Mutations in a nanobody designed against glycerol dehydratase

The target was glycerol dehydratase from Vagococcus carniphilus, possibly a single domain of it: MRVMVDLFVKPVIMFSYTKEVNQEIIQPILNGLEEEGIPFLLEEKEIMNINAEAYVGAVASSLQVGICCDEEMIVIHHKNLKEDEPYMMLTRYQTRPKEQLKNFGANAARLVKGIPFKVIE

The starting nanobody, numbered sequentially along its chain, was: QVQLQESGGGLVQPGGSLRLSCAASGSTSRIRAMGWYRQAPGKQREPVAISQRGLPDYYAEPVKGRFTISRDNAQNKVYLQMNSLKPEDTAVYYCWLYLARDSSTSWGQGTQVTVSS

Here is the predicted structure of the unmutated complex.
């Protein structure tokens, strides 16, 4: 009998969202991730606490970054922070200009890379 | 509602040193990044050195090994030690910070650094 040790962690940013989220609204965020060249896994989930879910995603990811959104907020989290203190967040994100959302997505990738964040204005 | 106050700029000869200081006040909850950008005449503003929460410090390639960023989290201050200064370092240096909530950023008014013989 051979015991296999799975050392593989997911080499993507985990991006979870509730079923109520309009996927057209999050597309600019995904475009920002793609322009920065960082892979992600998009997953619909039932979410009780978006900070906690983003944190779970950050811990599960070898890139140490997780994203979670519901209809009201989007958060970017990092494995090295406390669960209730996300790294970045946008309130009322569905009403923001698409360029701001794209830069927010880029900043998740930049957090992975350790390079300066884009200004969101 | 965040105010940034820089100090420490001035005129220095090539090879000299300066230390920039920046203090943040006001609504400074959960600063995620704090550091320095610079802008030379006719150039775009560019990052120089940034302290990012939970990550190694960022340095632009032209300043690696010569500049050192440090941070006093208790006082919301950031410092830039600039050694072996070159004429190419001549610029206005801006303090900058980034807050977790709504990805809010703030800029200081800038401090002039001039490196000239």
């Amino acid at each position: 009998m051979r015991v296999m040790v799975d050392l593989f962690v997911k080499p993507v940013i985990m991006f979870s969202y509730t079923k109520e989220v309009n996927q057209e609204i999050i597309q600019p965020i995904l475009n920002g991730l793609e322009e920065e060249g960082i892979p992600f896994l998009l997953e619909e989930k039932e979410i009780m606490n978006i900070n906690a879910e983003a944190y779970v995603g950050a811990v599960a990811s070898s890139l140490q970054v997780g994203i979670c959104c519901d209809e009201e907020m989007i958060v970017i989290h990092h494995k090295n922070l406390k669960e209730d203190e996300p790294y970045m967040m946008l309130t009322r994100y569905q009403t923001r200009p698409k360029e701001q959302l794209k830069n927010f997505g880029a900043n998740a990738a930049r957090l992975v890379k350790g390079i300066p964040f884009k200004v969101i204005e | 509602q965040v105010q940034l106050q820089e100090s420490g700029g001035g005129l220095v000869q090539p090879g000299g040193s300066l230390r920039l200081s920046c203090a943040a006040s006001g609504s400074t909850s959960r600063i995620r990044a704090m550091g320095w950008y610079r802008q030379a005449p006719g150039k775009q503003r560019e990052p120089v050195a940034i302290s990012q929460r939970g990550l190694p410090d960022y340095y632009a390639e032209p300043v690696k090994g010569r500049f050192t960023i440090s941070r006093d989290n208790a006082q919301n201050k950031v410092y830039l030690q600039m050694n072996s200064l070159k004429p190419e370092d001549t610029a206005v240096y801006y303090c900058w910070l980034y807050l977790a909530r709504d990805s809010s950023t703030s800029w200081g008014q800038g401090t002039q650094v001039t490196v000239s013989s």

Every structure and outcome here was computed, and none was confirmed by experiment.

1. We begin with arginine in place of Tyr58, a CDR2 residue that rested on the target's Pro116. With it, the binder likely ranked far below the starting design, our first template. No reliable binding pose emerged, perhaps because a flexible, charged chain is a poor partner for proline's nonpolar ring.

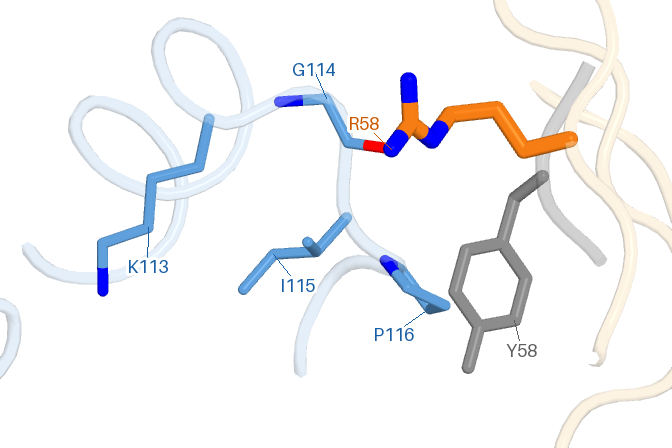
Arginine in place of Tyr58 near the target's Gly114, Ile115 and Pro116, with the old side chain gray, the new one orange and target residues blue. Only one of the repeated predictions is pictured each time, with dashes for its possible hydrogen bonds; some don't hold up in repeat predictions, and the text doesn't count them.

2. Glutamate in place of Arg101, which lay against the target's Met89 from CDR3, was evaluated for binding, and the prediction was favorable. Glu101 only grazed Met89, but the binder's Arg53 gained a salt bridge to the target's Glu85, and Gly54 a backbone hydrogen bond to its Asn80. Although some contacts were lost, including the binder's Tyr98 hydrogen bond to the target's Asn107, the nanobody may have seated better overall. This became the template.

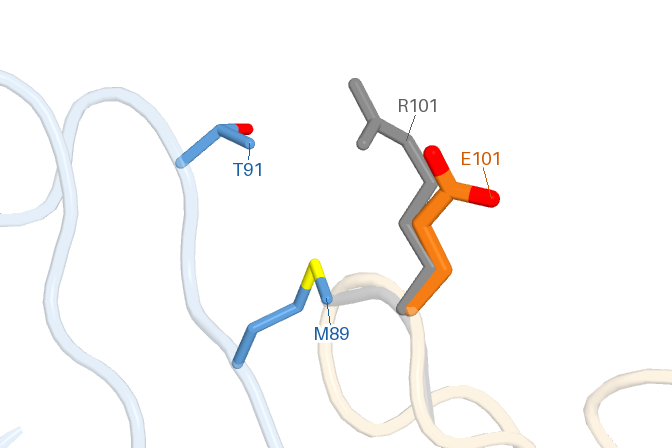
Glutamate in place of Arg101, with the target's Met89 and Thr91.

3. Asp102, in CDR3, paired backbones with the target's Met89, hydrogen-bonded to its Thr91 and formed a salt bridge with its Arg96. With histidine in its place, binding was presumably reduced, and the template stayed. His102 merely brushed the target's Met89, Leu90 and Thr91, suggesting that this site needed a compact carboxylate.

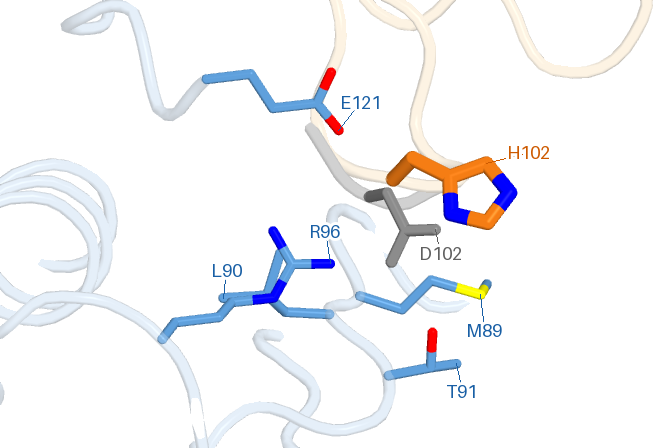
Histidine in place of Asp102, with the target's Met89, Thr91 and Arg96.

4. Next came phenylalanine in place of Tyr98, a CDR3 residue lying against the target's Met88 and Phe117. So, this variant versus the template: it was predicted to bind tighter, and was carried forward. Both contacts remained, while the binder's Gln52 and Ser103 gained hydrogen bonds to the target backbone at Gly114 and Met89. Having already lost its Asn107 partner, the hydroxyl may have been a burden in these nonpolar surroundings.

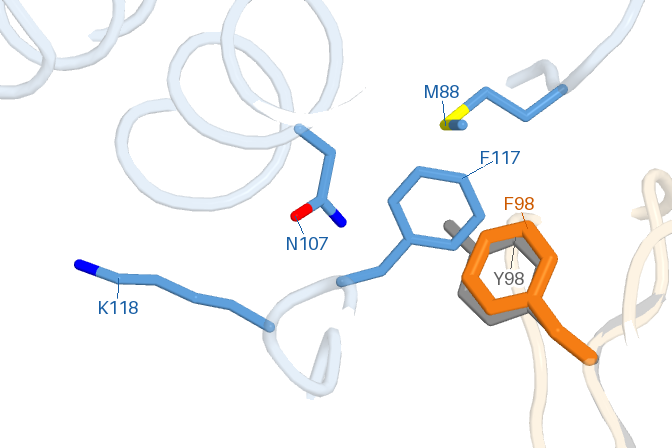
Phenylalanine in place of Tyr98, with the target's Met88, Asn107 and Phe117.

5. With glutamine in place of Tyr58, the partner of the target's Pro116, the binder likely ranked well below the template, which we kept. Gln58 moved to the target's Gly114 and hydrogen-bonded to its backbone, apparently a poor exchange for covering the proline.

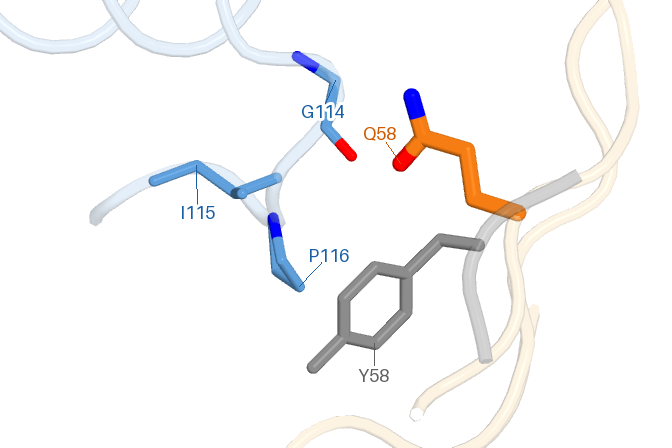
Glutamine in place of Tyr58, with the target's Gly114 and Pro116.

6. Threonine in place of Asp102, which held the target's Met89, Thr91 and Arg96, was assessed next. The computed verdict was strongly unfavorable, and it was dropped. Thr102 just skimmed the target's Met89 and Leu90. Like histidine, it lacked the negative charge that probably secured this part of CDR3.

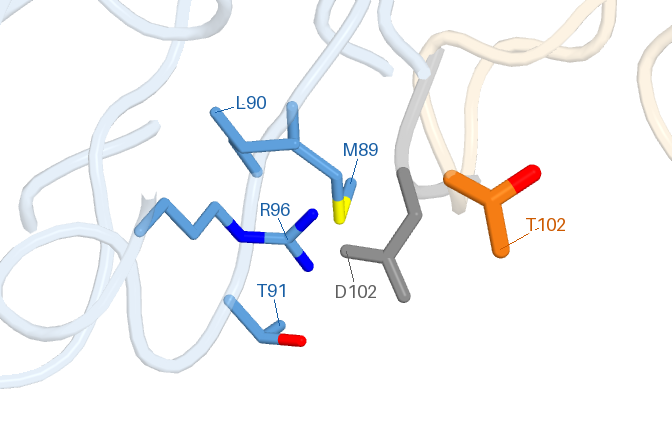
Threonine in place of Asp102, with the target's Met89, Thr91 and Arg96.

7. Arg30, in CDR1, had only a glancing contact with the target's Met89. With valine in its place, binding was presumably much reduced, so arginine stayed. Val30 made no lasting contact, and the binder's Arg32 lost its contact with the target's Leu81 and a hydrogen bond to its Tyr87. The loop may have shifted, since Arg30's own contact hardly explained so large an effect.

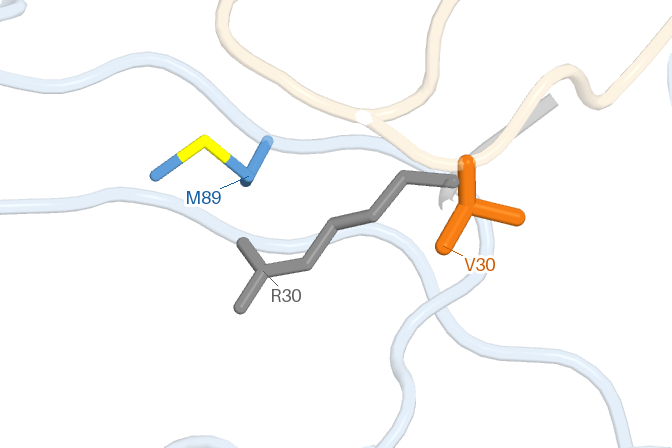
Valine in place of Arg30, with the target's Met89.

8. Then came glycine in place of Arg53, a CDR2 residue that leaned on the target's Leu81, formed a salt bridge with its Glu85 and hydrogen-bonded through the backbone to its Tyr87. Against the template, this variant was predicted to bind far more weakly, and was discarded. Gly53 held nothing steadily, and its neighbors Gln52 and Gly54 lost hydrogen bonds. Removing the side chain probably both removed an anchor and loosened the loop.

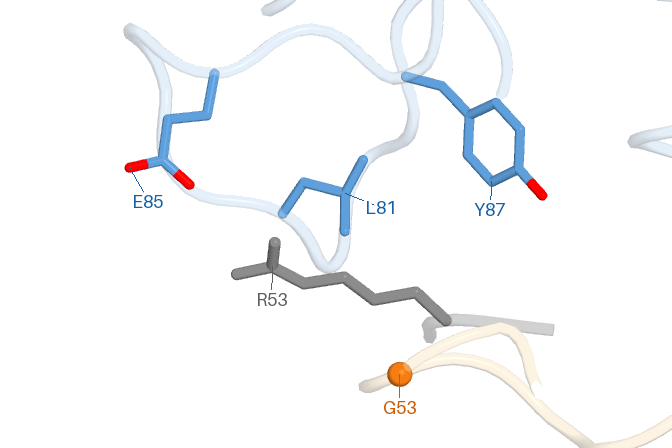
Glycine in place of Arg53, with the target's Leu81, Glu85 and Tyr87.

9. With histidine in place of Tyr58, again over the target's Pro116, the binder likely ranked far beneath the template, which stood. His58 did lie against the target's Ile115 and Pro116, but the binder's Arg32 lost contacts. A smaller, more polar ring seemed unable to stand in for tyrosine.

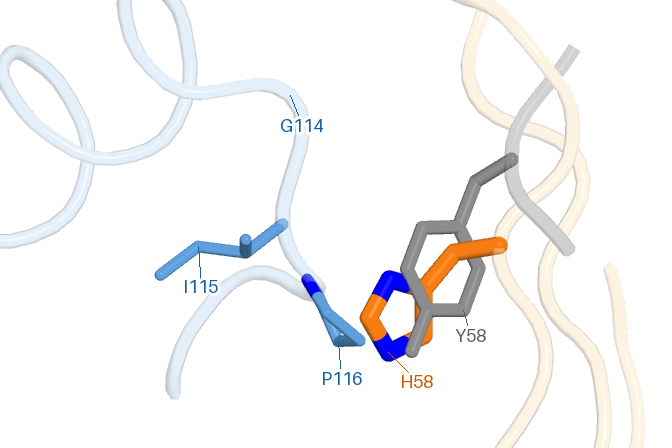
Histidine in place of Tyr58, with the target's Ile115 and Pro116.

10. Threonine in place of Tyr58 was also evaluated at this contact with the target's Pro116. The prediction was very unfavorable, and tyrosine remained. Thr58 touched the target's Gly114, Ile115 and Pro116, while the binder's Arg32 lost hydrogen bonds to the target's Tyr87. The short side chain may have drawn this side inward at the other's expense.

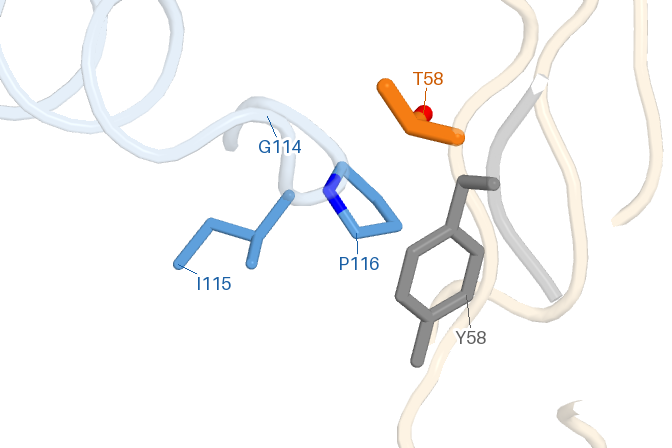
Threonine in place of Tyr58, with the target's Gly114, Ile115 and Pro116.

11. With phenylalanine in place of Tyr58, facing the target's Pro116, binding was presumably maintained, and the template was unchanged. Phe58 kept the same contact. Across the variants here, what seemed to matter was the six-membered aromatic ring, with the hydroxyl optional.

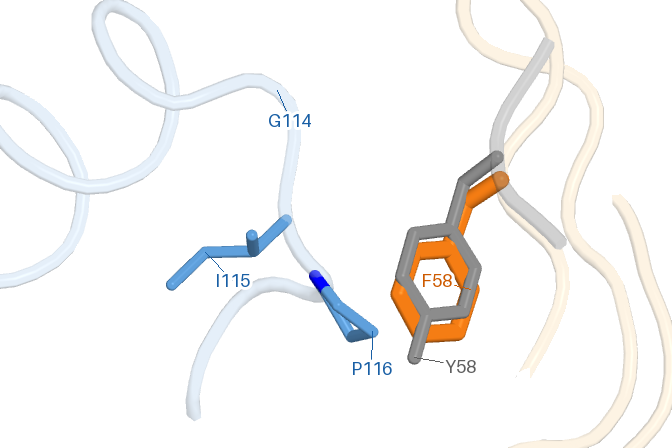
Phenylalanine in place of Tyr58, with the target's Pro116.

12. We turn to leucine in place of Arg32, a CDR1 residue that lay against the target's Leu81 and Tyr87 and hydrogen-bonded to its Pro86 and Tyr87. So, this variant versus the template: it was expected to bind much more weakly, and was set aside. Leu32 met the target's Tyr87, Met88 and Phe117 but made no hydrogen bonds, and the binder's Asp102 lost its backbone pairing. Nonpolar contact apparently could not replace arginine's hold on backbone carbonyls.

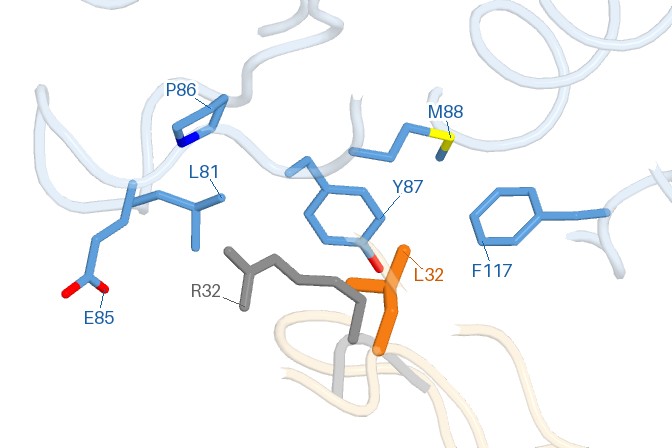
Leucine in place of Arg32, with the target's Leu81, Pro86, Tyr87, Met88 and Phe117.

13. With serine in place of Ala33, a CDR1 residue that grazed the target's Phe117, the binder likely ranked alongside the template, so alanine stayed. Ser33 hydrogen-bonded to the target's Tyr87, but the binder's Arg32 lost a bond to that residue, and the two changes may have cancelled.

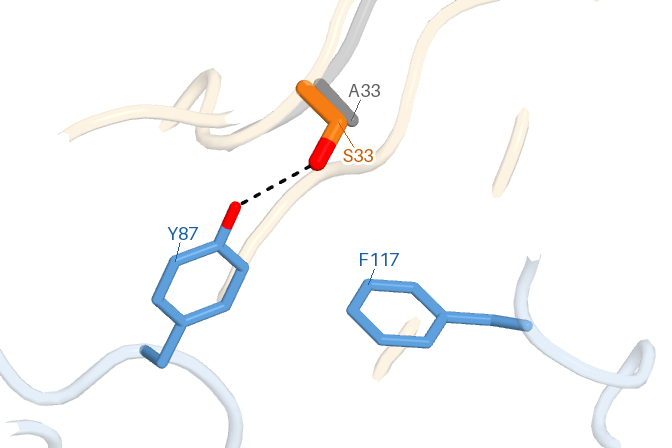
Serine in place of Ala33, with the target's Tyr87 and Phe117.

14. Leucine in place of Ile50, which met the target's Pro116 from CDR2, was evaluated, and the computed call was neutral. It was not adopted. Leu50 still met the proline, suggesting that either aliphatic shape sufficed.

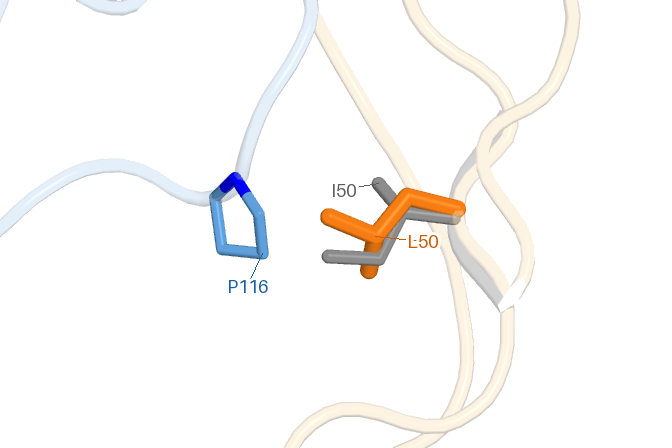
Leucine in place of Ile50, with the target's Pro116.

15. Thr105, in CDR3, scarcely reached the target's Val119. With valine in its place, binding was presumably preserved, and we kept the template. Val105 had no steady partner, as might be expected of a peripheral position.

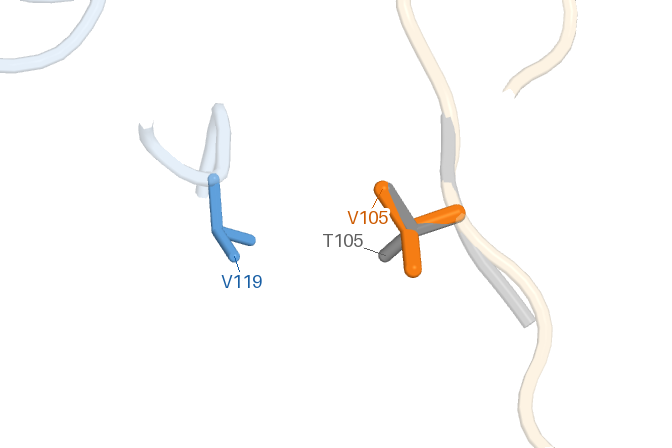
Valine in place of Thr105, with the target's Val119.

16. Next was methionine in place of Leu55, a CDR2 residue nestled against the target's His78 and Leu111. Compared with the template, this variant was predicted to bind far more weakly, so leucine remained. Met55 kept Leu111 but traded His78 for the target's Gly114, and the binder's Arg53 lost its salt bridge. The longer, unbranched chain may have displaced the loop.

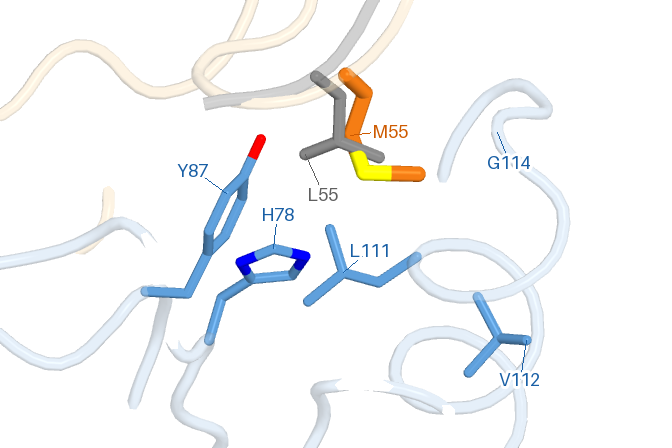
Methionine in place of Leu55, with the target's His78, Leu111 and Gly114.

17. Gln52, in CDR2, hydrogen-bonded to the backbone of the target's Gly114. With phenylalanine in its place, the binder likely ranked above the template, and the mutation was kept. Phe52 lay against the target's Gly114, Ile115 and Phe117. Covering that nonpolar patch was probably worth more than the hydrogen bond.

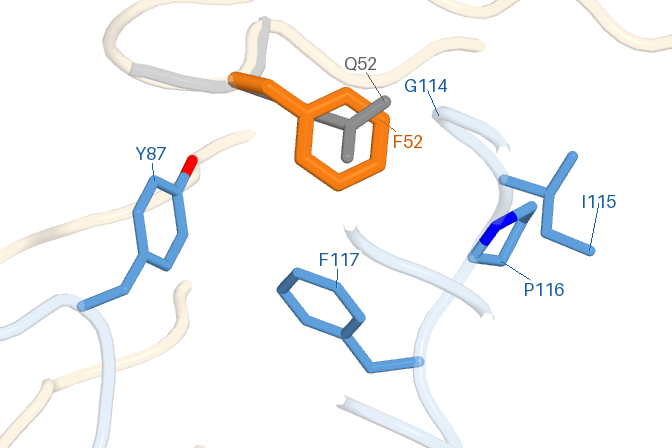
Phenylalanine in place of Gln52, with the target's Gly114, Ile115 and Phe117.

The best design therefore carried glutamate in place of Arg101 and phenylalanine in place of both Tyr98 and Gln52. It had a confidently modelled interface and was predicted to bind far better than the start: QVQLQESGGGLVQPGGSLRLSCAASGSTSRIRAMGWYRQAPGKQREPVAISFRGLPDYYAEPVKGRFTISRDNAQNKVYLQMNSLKPEDTAVYYCWLFLAEDSSTSWGQGTQVTVSS

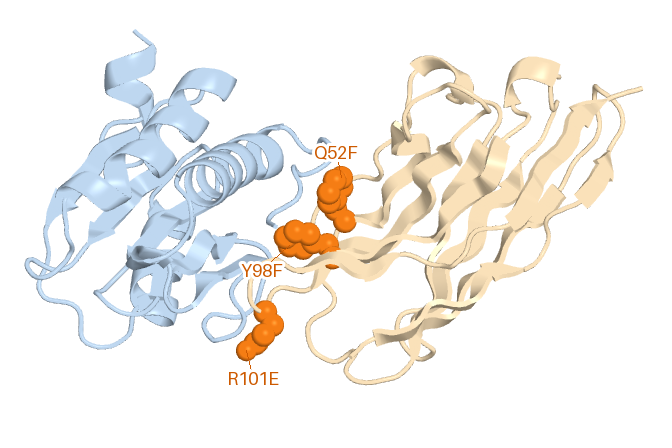
The final complex, with the target pale blue, the binder pale orange and the mutated side chains as orange spheres.

So what did this target want? Around its Met88 and its Gly114 to Phe117 stretch, the predictions favored nonpolar cover: phenylalanine at binder positions 52 and 98, tyrosine or phenylalanine at 58, and isoleucine or leucine at 50. Beside its Leu111, they preferred leucine to methionine at binder position 55.

Along the target's Leu81 to Arg96 region, they favored specific polar anchors: the binder's Arg32 for the backbone at Pro86 and Tyr87, Arg53 for Glu85, and Asp102 for Thr91 and Arg96, with CDR3 pairing backbones with Met89. They also preferred glutamate at binder position 101 and arginine at 30, though direct contacts explained neither, and tolerated small changes at 33 and 105. Above all, the predictions argued against removing the charged anchors or putting a smaller or more polar side chain at position 58, even when the replacement made new contacts of its own.